The target was a bacterial HTH merR-type domain-containing protein.

Target sequence: MSQGLRIGEMSARTGVSAHTLRYYERVGLLQVVARDSGGRRRYSEADVTWVWFLLRLRQTDMPIAQMQHYAQLRRQGEGTMRQRLELLRAHGQELAARIEQLQEHQRALAAKIAFYEAEIRRPAEQEG

Starting binder: MTIVEQAIEDAQEEVEDMVDYYAEGGGLQSPYRRRDFLEMLPELLRDLARELARAVERQAEADR

Predicted complex (target, then binder):
């Protein structure tokens, strides 16, 4: 509580690499990370929670520009809550469409697998 | 190290951070992340060029 996490501790805590943490700060996704007297970054518990959220957006391939827009709106406070919801809703719709497309591919693959399984188990009809 | 040499090292770090972000976990195998990376790359290159131009100007001023 007296001093926040160093970048290595933050990386271990969040599972996000130090490179990614620096990139987040550079592109404005982490706003004004505090530094100690030696100039080293110090992360708060609020920063940890925020980075966990950013990680989920990254894991679903939200473009960096949309993440930046969301972060900008968040910094403006509660007045932008509807806009932030709309951004997340739009991303969720895009993700759902991608999942449906992958599921269609999975079904096509399953059908092909079933065809080959049947061909391999086909008894020799002239023997039978 | 000169002002220009320091700026080059800083630029290298920025590139490494961006590449690591996009490549982590095999991310550039995703067409979605690859497209995002390629859309953002020109912006980074322009920013780096501006920073290097500023470093050249500062080096020239320091040399006077």
């Amino acid at each position: 509580m007296s001093q926040g996490l160093r970048i290595g501790e933050m990386s271990a805590r969040t599972g996000v690499s130090a490179h990614t943490l620096r990139y987040y700060e550079r592109v404005g996704l982490l706003q004004v990370v505090a530094r100690d007297s030696g100039g080293r970054r110090r992360y708060s518990e609020a920063d940890v929670t925020w980075v966990w959220f950013l990680l989920r957006l990254r894991q679903t391939d939200m473009p960096i520009a949309q993440m930046q827009h969301y972060a900008q709106l968040r910094r403006q406070g509660e007045g932008t809550m509807r806009q932030r919801l709309e951004l997340l809703r739009a991303h969720g719709q895009e993700l759902a469409a991608r999942i449906e497309q992958l599921q269609e591919h999975q079904r096509a693959l399953a059908a092909k697998i079933a065809f080959y399984e049947a061909e391999i188990r086909r008894p020799a009809e002239q023997e039978g | 190290m000169t002002i220009v040499e320091q700026a080059i090292e800083d630029a290298q770090e920025e590139v490494e951070d961006m590449v690591d972000y996009y490549a982590e976990g095999g991310g550039l195998q995703s067409p979605y992340r690859r497209r995002d990376f390629l859309e953002m790359l020109p912006e980074l290159l322009r920013d780096l060029a501006r920073e290097l131009a500023r470093a050249v100007e500062r080096q020239a001023e320091a040399d006077r």

All structures and effects described here were predicted by computation, and none was measured in an experiment.

Round 1 made the substitution S30N, which was predicted to boost binding. This position lay in the loop between the binder's helices, and both serine and asparagine hydrogen-bonded to the target's D61. The longer amide may have reached that carboxylate at a better angle, although the contacts alone did not show why it was preferred. N30 was carried forward.

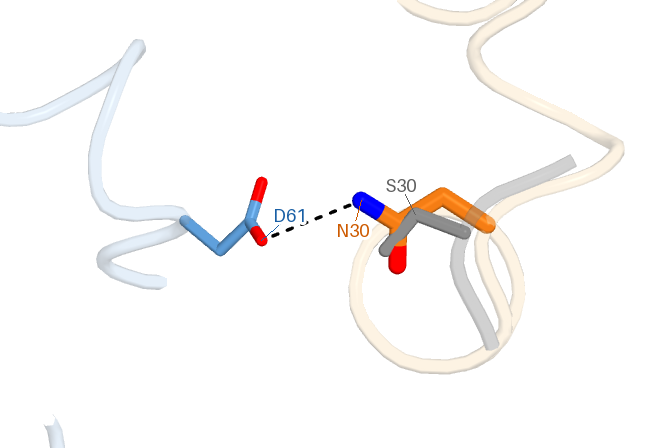
S30N beside target D61, with the old side chain in gray, the new one in orange and the target in blue. These views use one predicted model apiece and draw its polar contacts as dashes; a bond that most other predictions lack is treated as absent in the text.

Round 2 paired D17H with Y21Q, and predicted binding fell far below that of the best design so far. Both positions were in the binder's first helix. D17 had formed salt bridges with target R22 and R26, while Y21 had nestled among target T20, Y23, Y24, R58 and I64 and made a backbone hydrogen bond with R58. The variant could not be placed reliably on the target. Losing either the negative charge or the aromatic ring could have been responsible, and neither substitution was kept.

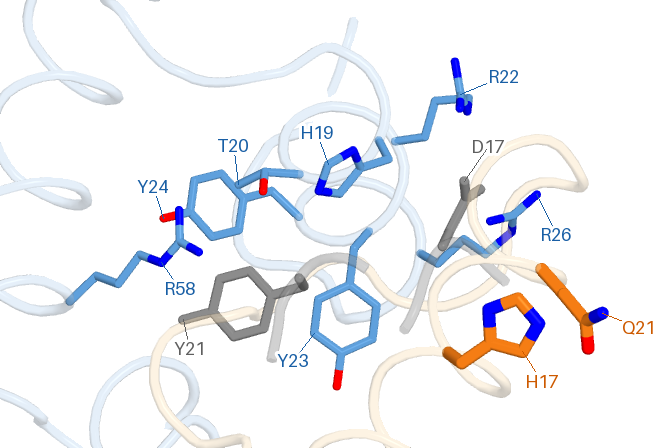
D17H and Y21Q overlaid on the earlier design's pose, with target H19, R22, Y23, R26 and R58 among the residues drawn.

In round 3, E24W was predicted to diminish binding sharply and was discarded. The glutamate, in the binder's loop, had made a salt bridge with target R58, and with tryptophan there was no dependable model of the complex. A bulky, neutral ring probably made a poor replacement for a flexible acid next to that arginine.

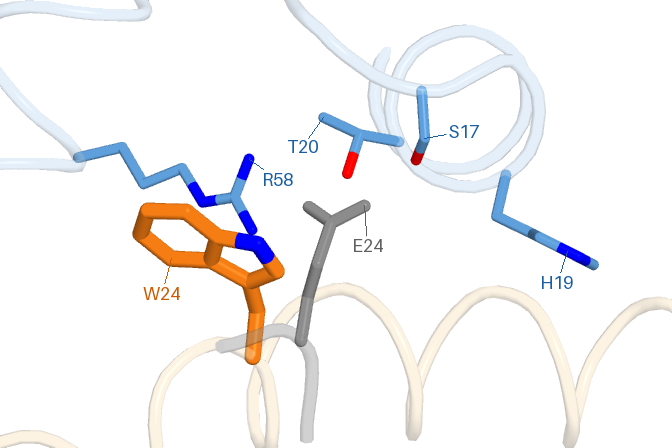
E24W with target S17, H19, T20 and R58.

Round 4 put Y32R and M40Q into the binder's second helix, a combination expected to diminish binding greatly. Y32 had rested against target D61 and R98, and M40 against target I64. No trustworthy pose emerged, so any explanation was tentative: arginine would have brought a positive charge toward R98, and glutamine would have offered a polar amide to a hydrophobic side chain. Both were dropped.

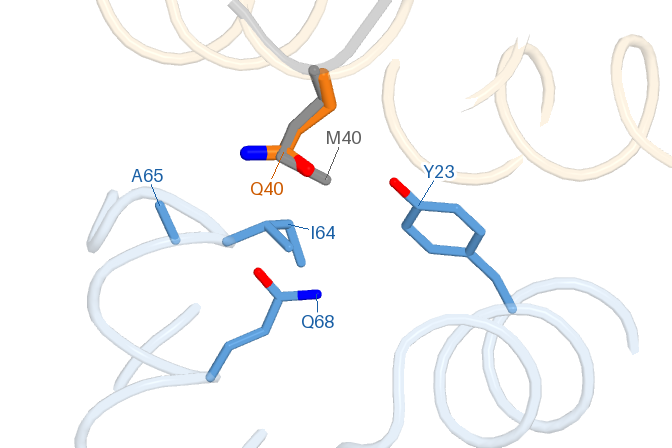
M40Q superimposed on the earlier design's pose, near target Y23, I64, A65 and Q68.

M18W and D36W came together in round 5, and modelled binding was much diminished. In the binder's first helix, M18 had leaned on target Y23. In the second, D36 had fitted against target P63 and I64 and hydrogen-bonded to the backbone of I64. The variant's placement was uncertain. Tryptophan could have crowded either site, and it lacked the oxygens with which aspartate accepts a hydrogen bond. The design with S30N alone remained the best so far.

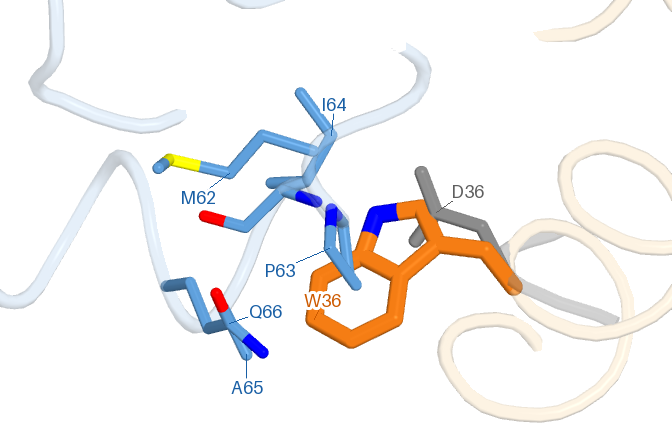
D36W laid onto the earlier design's pose, alongside target M62, P63, I64, A65 and Q66.

Round 6 tried Y32F, which left predicted binding about the same. Phenylalanine lay against target D61 and R98 just as tyrosine had, suggesting that the hydroxyl added little. Elsewhere, target R26 traded its salt bridge with binder D17 for bridges with binder E14 and D47 and gained contact with binder L44, while binder R33 stopped packing against target R58. The reshuffle brought no net benefit, and Y32 stayed.

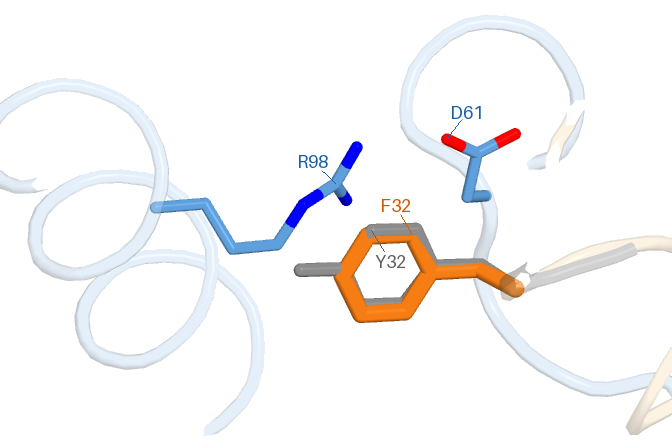
Y32F next to target D61 and R98.

Round 7 combined Y21T with D36P and was predicted to diminish binding severely. Threonine was probably too small to cover the target surface that binder Y21 had occupied, between Y23, R58 and I64. Proline removed the side chain that had hydrogen-bonded to the target's I64 backbone, and may also have distorted the binder's second helix. The variant had no convincing bound arrangement and was set aside, with the share of each substitution unknown.

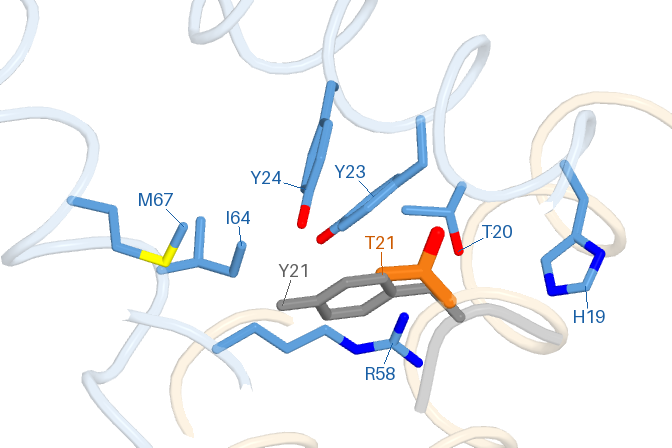
Y21T overlaid on the earlier design's pose, amid target residues including T20, Y23, Y24, R58 and I64.

Round 8 changed neighbors in the first helix, E13Q and E14D, and together they were predicted to boost binding. Binder E13 had only grazed target R26, and Q13 likewise just brushed target H19 and R22. Binder E14 had packed against R26, whereas the shorter D14 both packed against it and formed a salt bridge. R26 also gained salt bridges to binder D47 and E51 while losing the one to binder D17. Surrounding this arginine with acids from both helices was a plausible source of the gain, but neither substitution was tested alone. Both joined N30 in the best design so far.

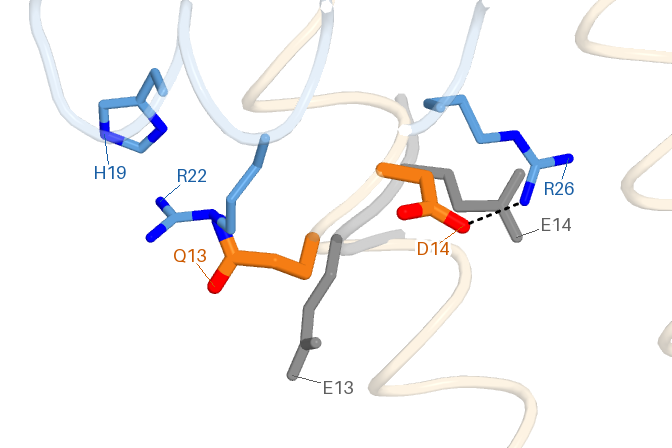
E13Q and E14D with target H19, R22 and R26.

With Y22W in round 9, computed binding diminished markedly. The tyrosine, in the binder's first helix, had packed against target Y23. Tryptophan kept that contact, added a hydrogen bond to Y23 and reached target I64, and binder M40 and L44 picked up contacts with target V27 and R26, respectively. However, binder Y21 lost touch with I64, and binder Y32 came away from target D61 and R98. The larger ring seemed to have made its new contacts at the expense of more useful ones, and Y22 was retained.

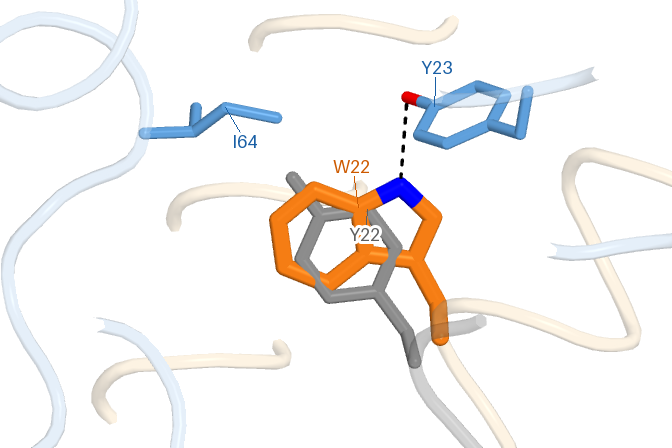
Y22W beside target Y23 and I64.

Round 10 introduced R33K and L48S in the second helix, and the prediction was for greatly diminished binding. Binder R33 had sat near the like-charged target R58 but had also formed a salt bridge with target D61. Lysine hydrogen-bonded to the backbone of R58, yet kept the nearby like charge without the salt bridge. Binder position 48 hardly reached target R26 as either leucine or serine. Binder D36 also lost its packing against target I64, and binder D47 its bridge to R26. Poorer charge pairing or weaker support for the helices without leucine could have explained the drop. Neither change was adopted.

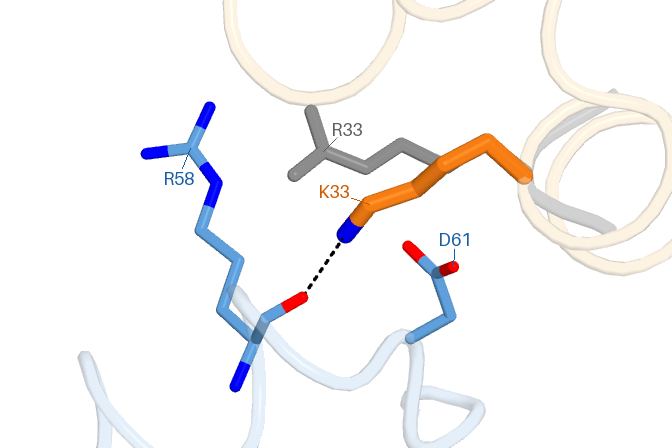
R33K with target R58 and D61.

Round 11 used Y22W again, this time with L48E, and the pair was predicted to diminish binding heavily. Binder Y22 had contacted target Y23 and binder L48 had skimmed target R26, but the variant's contacts could not be assigned with confidence. Since Y22W had already done badly alone, the result said little about glutamate at position 48. The round 8 design remained the best so far.

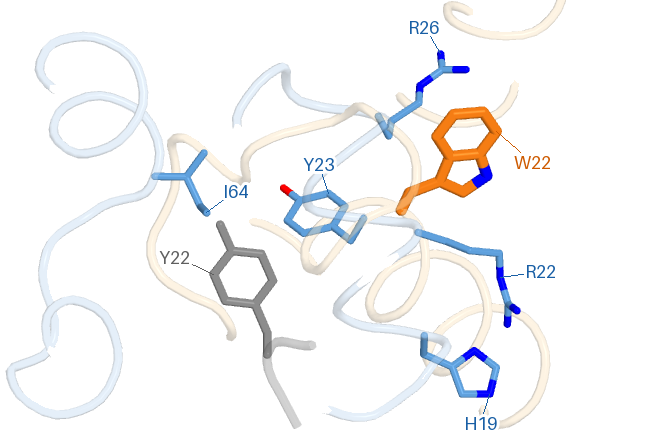
Y22W superimposed on the earlier design's pose, with target H19, R22, Y23, R26 and I64.

Round 12 tested D20A in the first helix, and a boost in binding was predicted. Aspartate had packed against target H19 and hydrogen-bonded to it. Alanine kept only the packing, while binder E24 gained a hydrogen bond to target T20. The bond from position 20 therefore appeared dispensable, and a small, helix-favoring residue may have let the neighboring loop settle more comfortably. A20 became part of the best design so far.

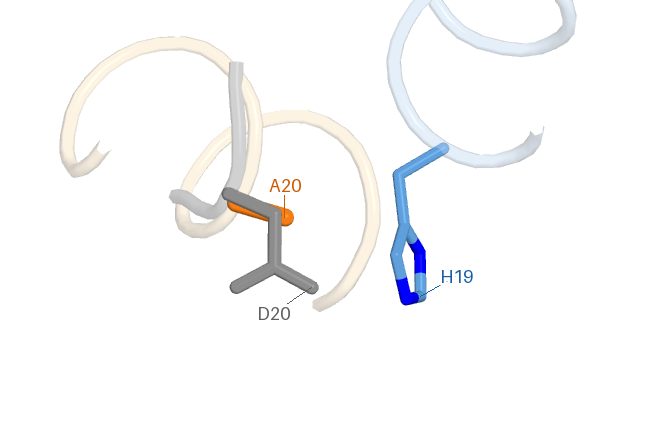
D20A next to target H19.

In round 13, the first-helix substitutions E16T and Y21D were expected to diminish binding by a wide margin. Binder E16 had made only glancing contact with target H19, whereas Y21 had been closely surrounded by target residues. No reliable complex was obtained, and the pair was rejected. Replacing a ring with a charge beside target Y23 and I64 looked the likelier cause. Every variant lacking Y21 fared badly, although each also carried another substitution.

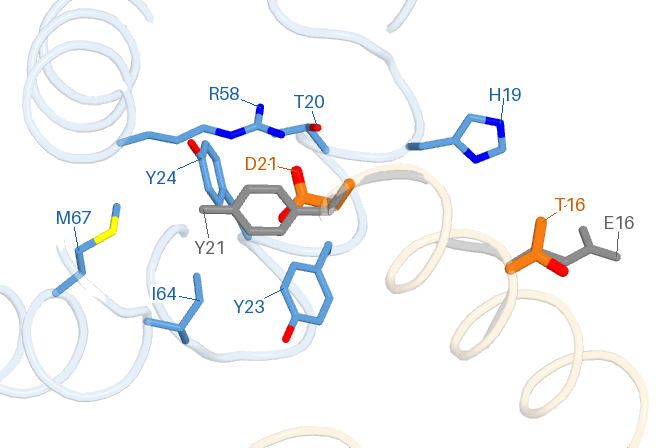
E16T and Y21D laid onto the earlier design's pose, with target residues including H19, Y23, Y24, R58 and I64.

Round 14 made the single substitution M40L, which was predicted to diminish binding substantially. Both side chains packed against target I64 from the second helix, and the only other difference was a new hydrogen bond from binder R33 to the backbone of target R58. The contacts did not explain the loss. Perhaps flexible, unbranched methionine fitted where branched leucine sat awkwardly. M40 was kept.

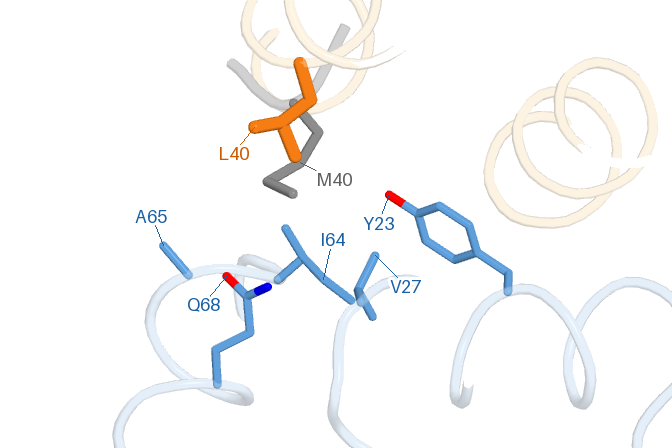
M40L among target Y23, V27, I64, A65 and Q68.

After D47M in round 15, predicted binding was essentially unchanged. The second-helix aspartate had formed a salt bridge with target R26, which methionine scarcely touched. That bridge seemed expendable, possibly because binder D14 and E51 also paired with the same arginine. The substitution was not carried forward.

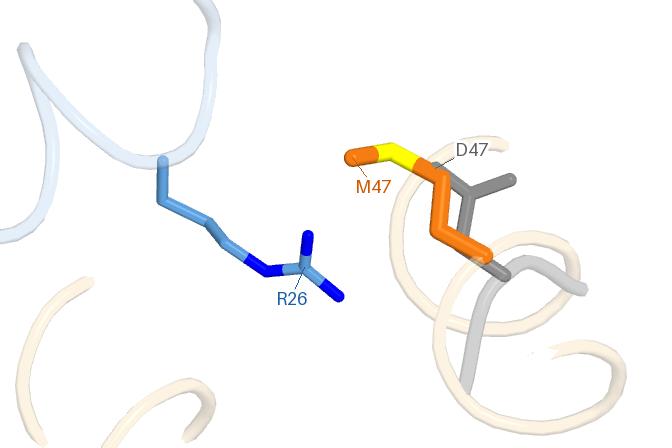
D47M beside target R26.

Round 16 placed D17Y in the first helix and strongly diminished modelled binding. Tyrosine still packed against target H19 and R22, but the hydrogen bond to H19 disappeared and the salt bridge to R22 gave way to a hydrogen bond. Further off, binder D36 lost its packing against target I64, while binder R33 gained a hydrogen bond to the backbone of target R58. The site appeared to prefer a compact acid, consistent with round 2, and D17 stayed.

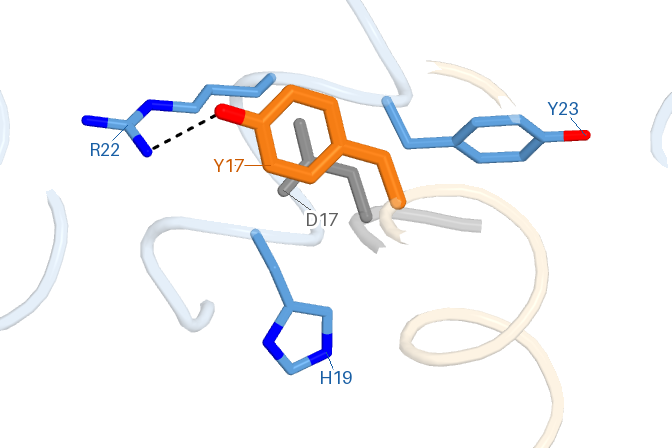
D17Y with target H19, R22 and Y23.

The best design overall was the one from round 12, carrying S30N, E13Q, E14D and D20A. It was predicted to bind far better than the starting binder, and its interface was modelled with confidence.

Final binder: MTIVEQAIEDAQQDVEDMVAYYAEGGGLQNPYRRRDFLEMLPELLRDLARELARAVERQAEADR

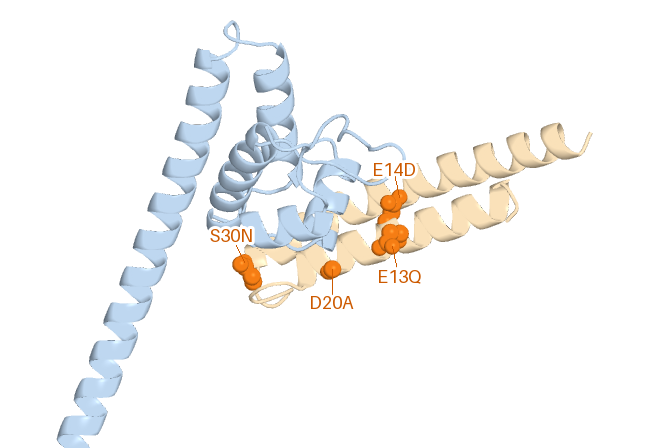
The whole final complex, with the target in pale blue, the binder in pale orange and the side chains that differ from the start as orange spheres.

Taken together, the predictions favored a binder with closely fitted packing around target Y23 and I64, flanked by acids facing the target's arginines. On the binder, the packing came from an aromatic Y21, supported by M18, Y22 and an unbranched M40, with D36 hydrogen-bonding to the target backbone. The evidence for M18, Y21 and D36 rested on their contacts and on paired substitutions only. The favored charge pairs were binder D17 with target R22, binder E24 with target R58, and binder D14 and E51 with target R26, where binder D47 was optional. Near target D61, the preferred binder had asparagine at 30 and either tyrosine or phenylalanine at 32, and it retained arginine at 33. Alanine sufficed at binder position 20, against target H19.

The predictions disfavored swapping the binder's acids at 17 or 24 for aromatic rings, enlarging Y22 to tryptophan, replacing M40 even with leucine and, less certainly, putting a smaller polar residue at 21. They favored modest adjustments to the surrounding polar positions that left the central packing intact.